Designing a minibinder for an iron-only hydrogenase system regulator

The target is the Thermotoga iron-only hydrogenase system regulator, possibly one domain of it.

Target sequence: MEGKILTPGEGIDGSIPPLPVSGEGDFVLEKRFYILTIVVEDRERAYRHVNELLHNFSEDILLRVGYPVREENMAIIFLVLKTDNDTIGALSGKLGQISGVRVKTVPLKR

Starting binder: GKFYKEIIKLSSLPEEEDEEDFLPSFTVNENVIIEEVSYDSDELARVTFKVEDLKIKIELVKKGDNYYLILFVEQ

The predicted pose of the binder on its target:
Amino acid sequence: MEGKILTPGEGIDGSIPPLPVSGEGDFVLEKRFYILTIVVEDRERAYRHVNELLHNFSEDILLRVGYPVREENMAIIFLVLKTDNDTIGALSGKLGQISGVRVKTVPLKR
Amino acid sequence: GKFYKEIIKLSSLPEEEDEEDFLPSFTVNENVIIEEVSYDSDELARVTFKVEDLKIKIELVKKGDNYYLILFVEQ
Repeated sequence: MEGKILTPGEGIDGSIPPLPVSGEGDFVLEKRFYILTIVVEDRERAYRHVNELLHNFSEDILLRVGYPVREENMAIIFLVLKTDNDTIGALSGKLGQISGVRVKTVPLKR
Repeated sequence: GKFYKEIIKLSSLPEEEDEEDFLPSFTVNENVIIEEVSYDSDELARVTFKVEDLKIKIELVKKGDNYYLILFVEQ
């Protein structure tokens, strides 16, 4: 099966942002919108860890919406971010390592 | 524009609490405009945000014995 060929300055259709186009001396990732949906099922311990982690990305987060479901010991967090693919990968990966946390990441076309 | 929708079914919600218990909490930076905050006696809560050219709506909806938290995003 032939794989996709990616070149600088060319995007691929889909949910993955294209490689940034920059001069050969610098590699600059383009910023785009991402939606993160975070479900925290161990609210007492995992939620504190999630909050600490999100604080480290506060400059990239445009909107945070939280909905605690106290009777289920659960919280739901929606995030809107405008950032680059490396940053989203780091955030998503770190969130996914937290026990009791599920995360879904959706890039928007813009 | 592009349309994105996510639905999360909730098992229970405190219905006897203050009306504020039905609204999502939110934190916005300077680039976010809040366009609507409302709730109904039918246990519908809605908050709408504009983030640049995105329109983001979050709804809590009761249908029968179930509650749904719904995220809409339009570009």

All structures and outcomes here are predicted by a model, and none is measured in an experiment.

What does N29D+E52P do to the starting binder? Its loop residue N29 touches the target's L62 and bonds to it backbone to backbone, while E52 meets target F33 and forms a salt bridge with K82.

Prediction: The pair is very harmful, leaving no reliable binding pose. Proline cannot make the salt bridge and may distort the loop, though either change could be responsible.

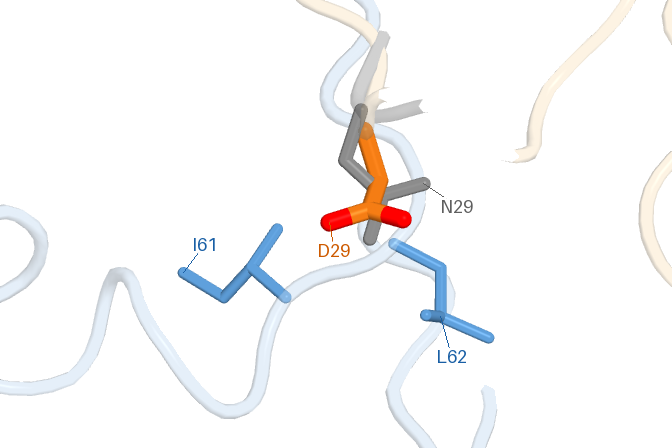
N29D beside target I61 and L62, with the old side chain gray, the new one orange and target residues blue. These views use one predicted model apiece and draw its polar contacts as dashes; a bond that most other predictions lack is treated as absent in the text.

How about E6W+L13F? On the binder's first strand, E6 hydrogen-bonds to target T37 and pairs with K104; L13 has no lasting contact.

Prediction: This is harmful, and the starting binder stays. W6 lies against target I35 and V106, while F13 finds no partner. The new hydrophobic contact apparently fails to repay the lost polar ones.

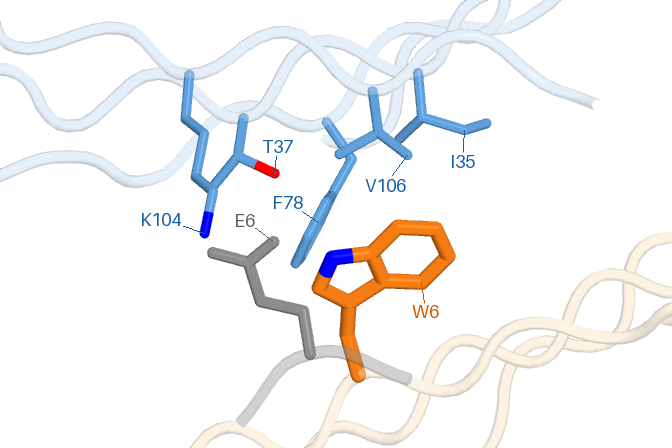
E6W among target I35, T37, F78, K104 and V106.

What follows from S11N+F26W? The binder's loop residue S11 only grazes target E72, and F26, on the second strand, rests on target V65.

Prediction: The variant is helpful and becomes the best design so far. N11 settles against E72 and makes a hydrogen bond involving the backbone, while W26 keeps V65. The firmer loop contact is a plausible cause, but neither change is tested alone.

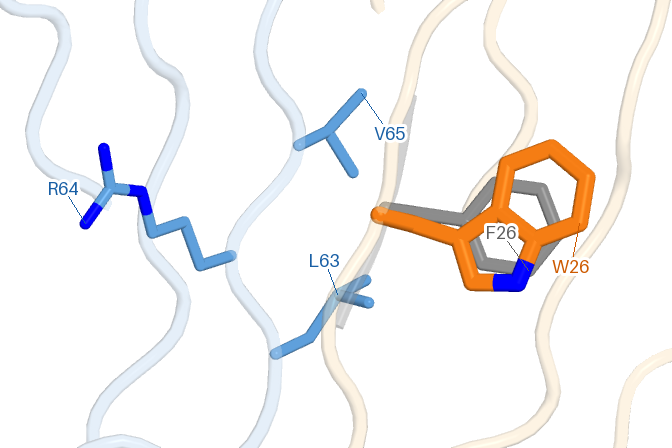
F26W near target L63, R64 and V65.

Building on that design, what about S12L+I56V+L71I? Binder S12 has a backbone hydrogen bond with target E72. On the strands, I56 touches target L63 and V80, and L71 touches F78.

Prediction: The changes are harmful and are dropped. L12 leans on E71 and E72 without the bond, V56 trades V80 for F78, and I71 keeps F78. Binder I8 and L69 lose F78, suggesting that small changes in shape disturb neighboring packing.

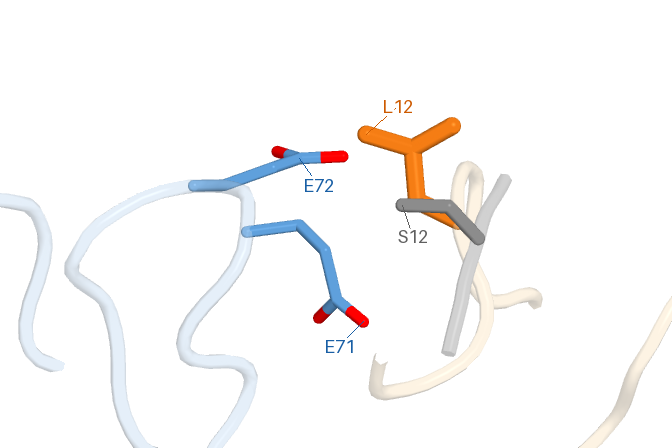
S12L next to target E71 and E72.

How does L54R+L71I fare? Binder L54 nestles against target F33 and L108, and L71 against F78.

Prediction: It is very harmful, with no dependable pose. Since I71 still allows a pose in the previous variant, suspicion falls on placing a charged arginine among hydrophobic side chains.

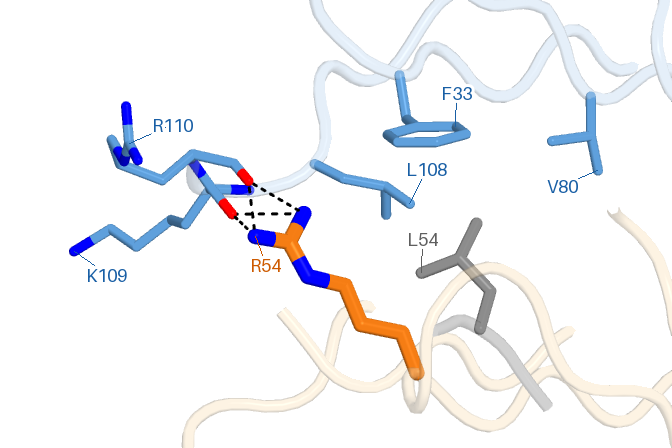
L54R with target F33, V80, L108, K109 and R110.

What happens with E6K+S12D+P14D? Binder E6 bonds to target T37 and S12 to E72, while P14 brushes P68, R70 and E71.

Prediction: The model finds no convincing complex, a very harmful result. Charge repulsion may contribute, as lysine would sit near target K104 and the aspartates near E71 and E72.

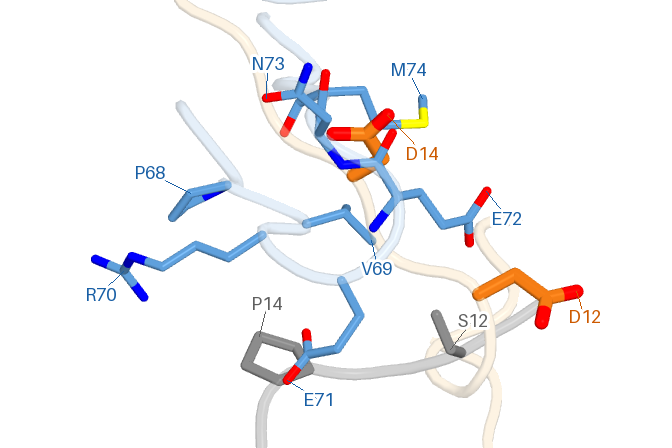
P14D and S12D, overlaid on the earlier pose, along target P68 to M74.

And I8T+S12E+S25L? Binder I8 covers target I76 and F78, S12 bonds to E72, and S25 bonds to the backbone of G66.

Prediction: This combination is very harmful, and the binder shifts. T8 and E12 have no stable partners; L25 keeps the backbone pairing with G66 and touches target Y67. Less hydrophobic bulk at 8 and an acid near E72 could both loosen the fit.

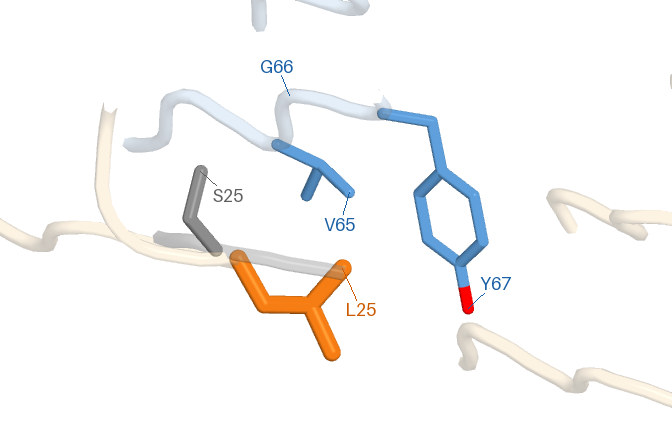
S25L beside target V65, G66 and Y67.

What comes of E6H+W26M+F49I? Binder E6 contacts target T37, W26 lies on V65, and F49, on the fourth strand, meets L63 and V65.

Prediction: The effect is very harmful, and no trustworthy pose remains. Shrinking both aromatic residues may leave the V65 patch poorly covered, but losing the glutamate could matter as much.

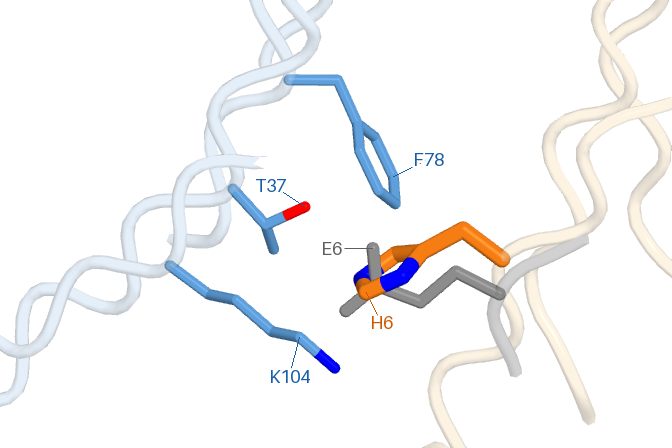
E6H near target T37, F78 and K104.

Where does W26F+T27W+T48K lead? Binder W26 sits on target V65, T27 pairs its backbone with R64, and T48 makes no regular contact.

Prediction: These changes are helpful, giving a new best design so far. The restored F26 holds V65, W27 keeps the backbone pairing and reaches target I61, and K48 stays off the interface. Binder V32 also gains target L62. Wider hydrophobic cover along this strand edge probably helps, though the changes are not separated.

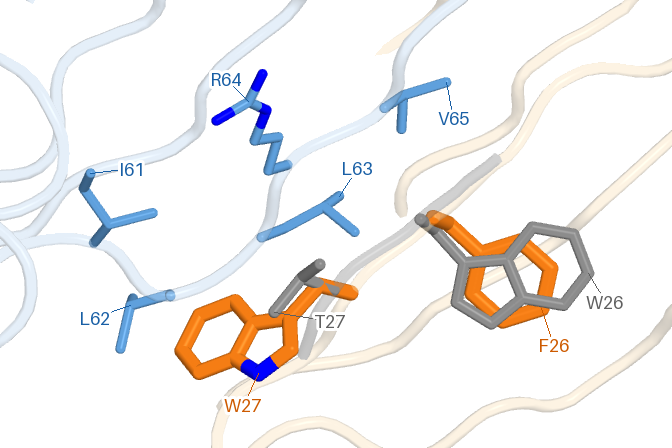
T27W and W26F along target I61 to V65.

From this design, what does I8Y+V32Q bring? Binder I8 touches target I76 and F78, and the loop residue V32 touches L62.

Prediction: The pair proves very harmful and is discarded. Y8 keeps only I76, and Q32 lets go of L62. Both sites seem to suit compact nonpolar side chains.

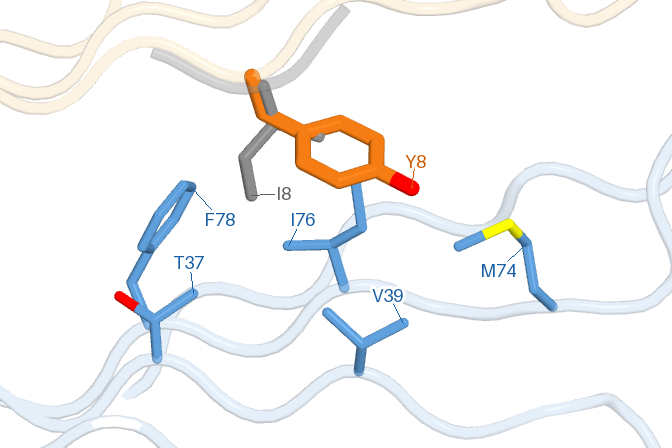
I8Y among target T37, V39, M74, I76 and F78.

What about Y4F+E6D+E15D? Binder Y4 lies on target I35 and V106, E6 now touches F78 and pairs with K104, and E15 sits near the similarly charged E71.

Prediction: Though chemically conservative, the set is very harmful. The binder moves, and none of the new residues holds a contact. Aspartate may be too short for K104; the contacts do not explain why removing tyrosine's hydroxyl would matter.

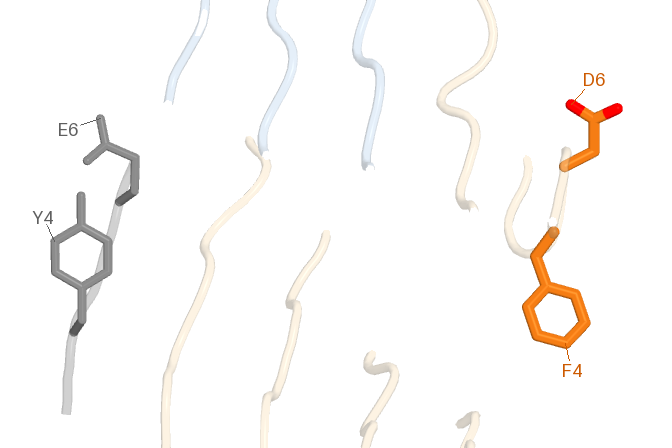
Y4F and E6D, with the old binder overlaid on the variant's pose and no target residue near enough to draw.

How does the binder take I8V+F49I+L69A? Its I8 meets target I76 and F78, F49 meets L63, and L69, on the sixth strand, spans target Y67, I76 and F78.

Prediction: The result is harmful, so it is set aside. V8 and I49 keep their partners, but A69 loses I76. Smaller side chains likely fill the hydrophobic interface less snugly.

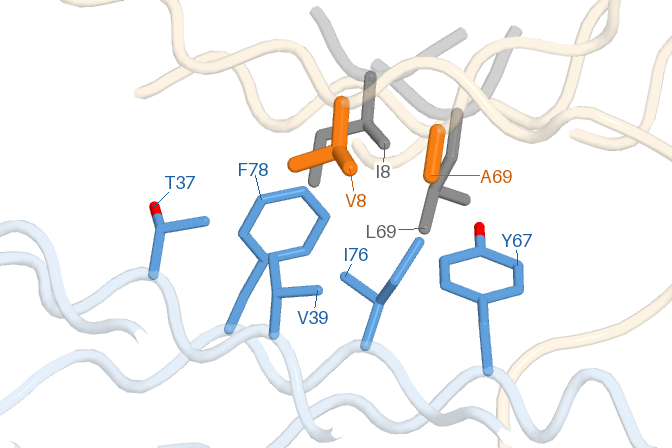
I8V and L69A with target T37, V39, Y67, I76 and F78.

What is the effect of D21I+N29I? In the binder's loops, D21 forms a salt bridge with target R70, and N29 bonds to the backbone of L62.

Prediction: It is very harmful, with no credible pose. Isoleucine cannot pair with arginine, and its branching may disfavor the backbone shape at 29.

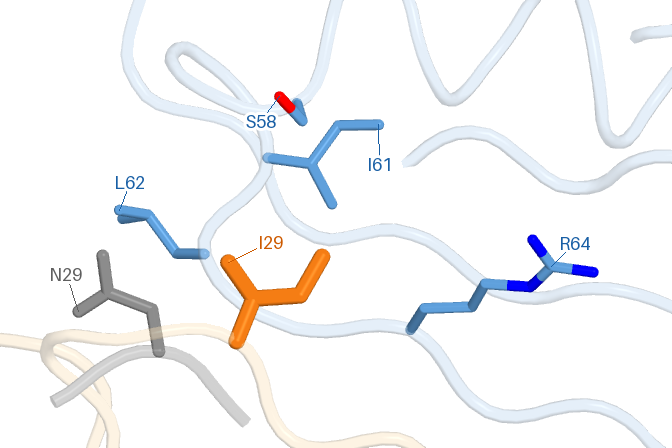
N29I near target S58, I61, L62 and R64.

And K2M+N11Y? Binder K2 hardly reaches target K109, whereas N11 touches and hydrogen-bonds to E72.

Prediction: This variant is harmful and is not kept. M2 gains target L108 and K109, but Y11 leaves E72, and binder S12 loses its backbone bond there. The small amide seems to position this loop better than a bulky ring.

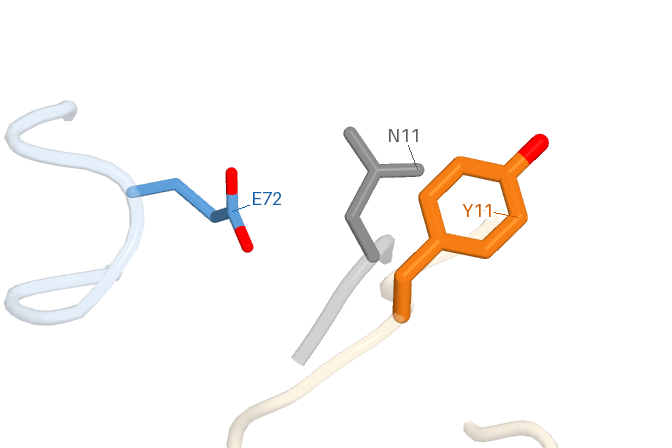
N11Y beside target E72.

What does K2H+N29L do? Binder K2 skims target K109, and N29 both touches and bonds to L62.

Prediction: The outcome is very harmful. H2 contacts K109, and L29 still touches L62 but loses the backbone bond. Every replacement of N29 accompanies a large setback, hinting that asparagine supports this loop's shape, although it never changes alone.

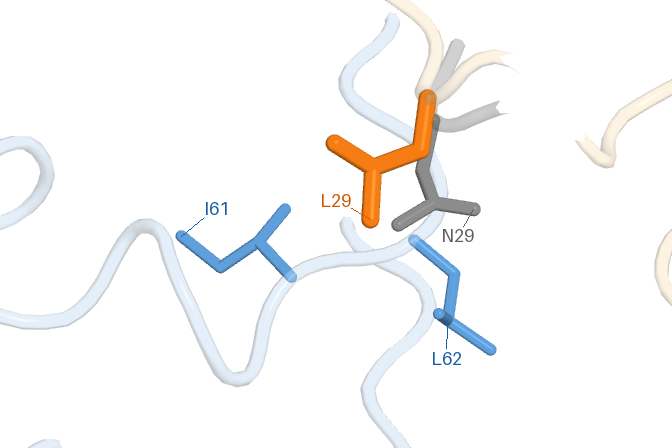
N29L next to target I61 and L62.

How about N11F+P14Y+E52P? Binder N11 bonds to target E72, P14 now rests on target Y67, and E52 engages F33 and K82.

Prediction: No well-defined complex emerges, so the changes are very harmful. They remove polar anchors from separate loops, and losing proline may loosen one of those loops further.

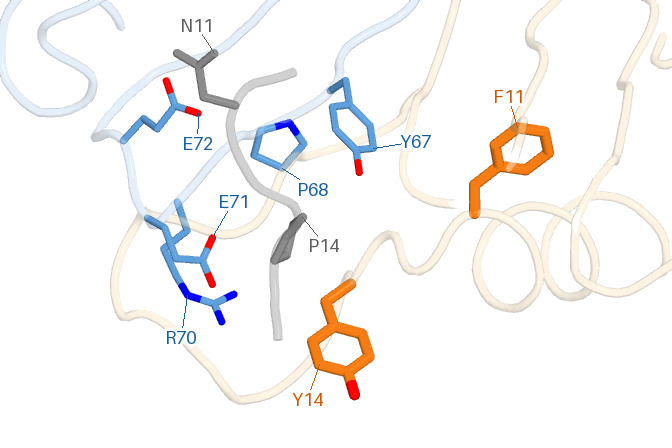
N11F and P14Y, overlaid on the earlier pose, near target Y67, P68, R70, E71 and E72.

What results from Y4T+F26Y+I58V? Binder Y4 covers target I35 and V106, F26 covers V65, and I58, on the fifth strand, touches V65 and F78.

Prediction: Together they are very harmful, and the model cannot place the binder reliably. Lost bulk at 4 and 58, or a hydroxyl at a nonpolar contact, could be the cause.

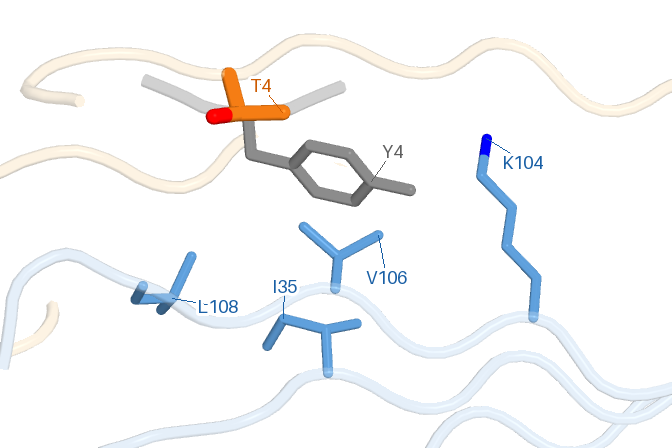
Y4T, overlaid on the earlier pose, among target I35, K104, V106 and L108.

What happens with Y4H+I8N+N11I? Binder Y4 lies against target I35 and V106, I8 against I76 and F78, and N11 bonds to E72.

Prediction: The variant is very harmful and is left behind. The binder is displaced, and all the new residues lack stable contacts. Polar side chains at hydrophobic sites, and a hydrophobic one at a polar site, probably mismatch the surface.

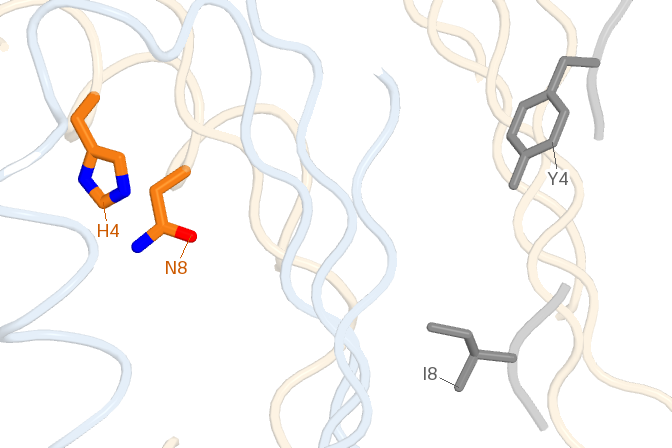
Y4H and I8N, with the old binder overlaid on the variant's pose and no target residue near enough to draw.

The best design overall carries S11N+T27W+T48K, with position 26 back to phenylalanine. It is predicted to be far better than the start, with a confidently modelled interface.

Final binder: GKFYKEIIKLNSLPEEEDEEDFLPSFWVNENVIIEEVSYDSDELARVKFKVEDLKIKIELVKKGDNYYLILFVEQ

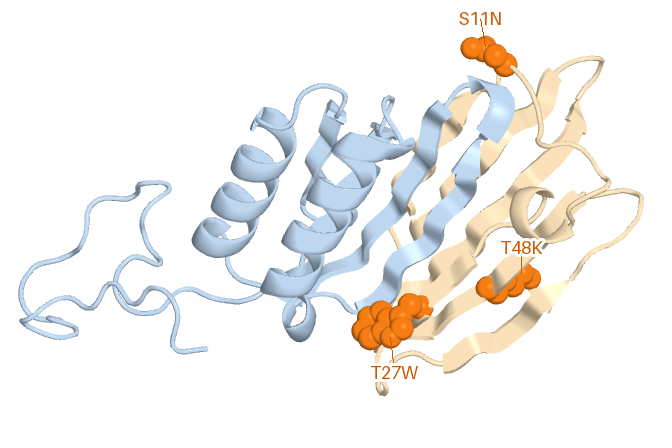
The final complex, with the target pale blue, the binder pale orange and side chains that differ from the start as orange spheres.

So what does this target want? The predictions favor broad hydrophobic cover of its sheet: binder Y4 on I35 and V106, I8 and L69 on I76 and F78, L54 on F33 and L108, and F26, F49, I56 and I58 over L63, V65 and their neighbors. They favor backbone pairing from binder S25, W27 and N29 to target G66, R64 and L62, with the large ring of W27 reaching I61. Around the rim, they favor small polar residues at binder 11 and 12 for target E72, and acids at 6, 21, 52 and 53 for target K104, R70, K82 and R110.

They disfavor shrinking the hydrophobic contacts or making them polar, replacing N29, proline at 52, bulky or nonpolar residues at 11, and extra acids near target E71 and E72. Because every variant combines changes, the advice for any single position remains an inference.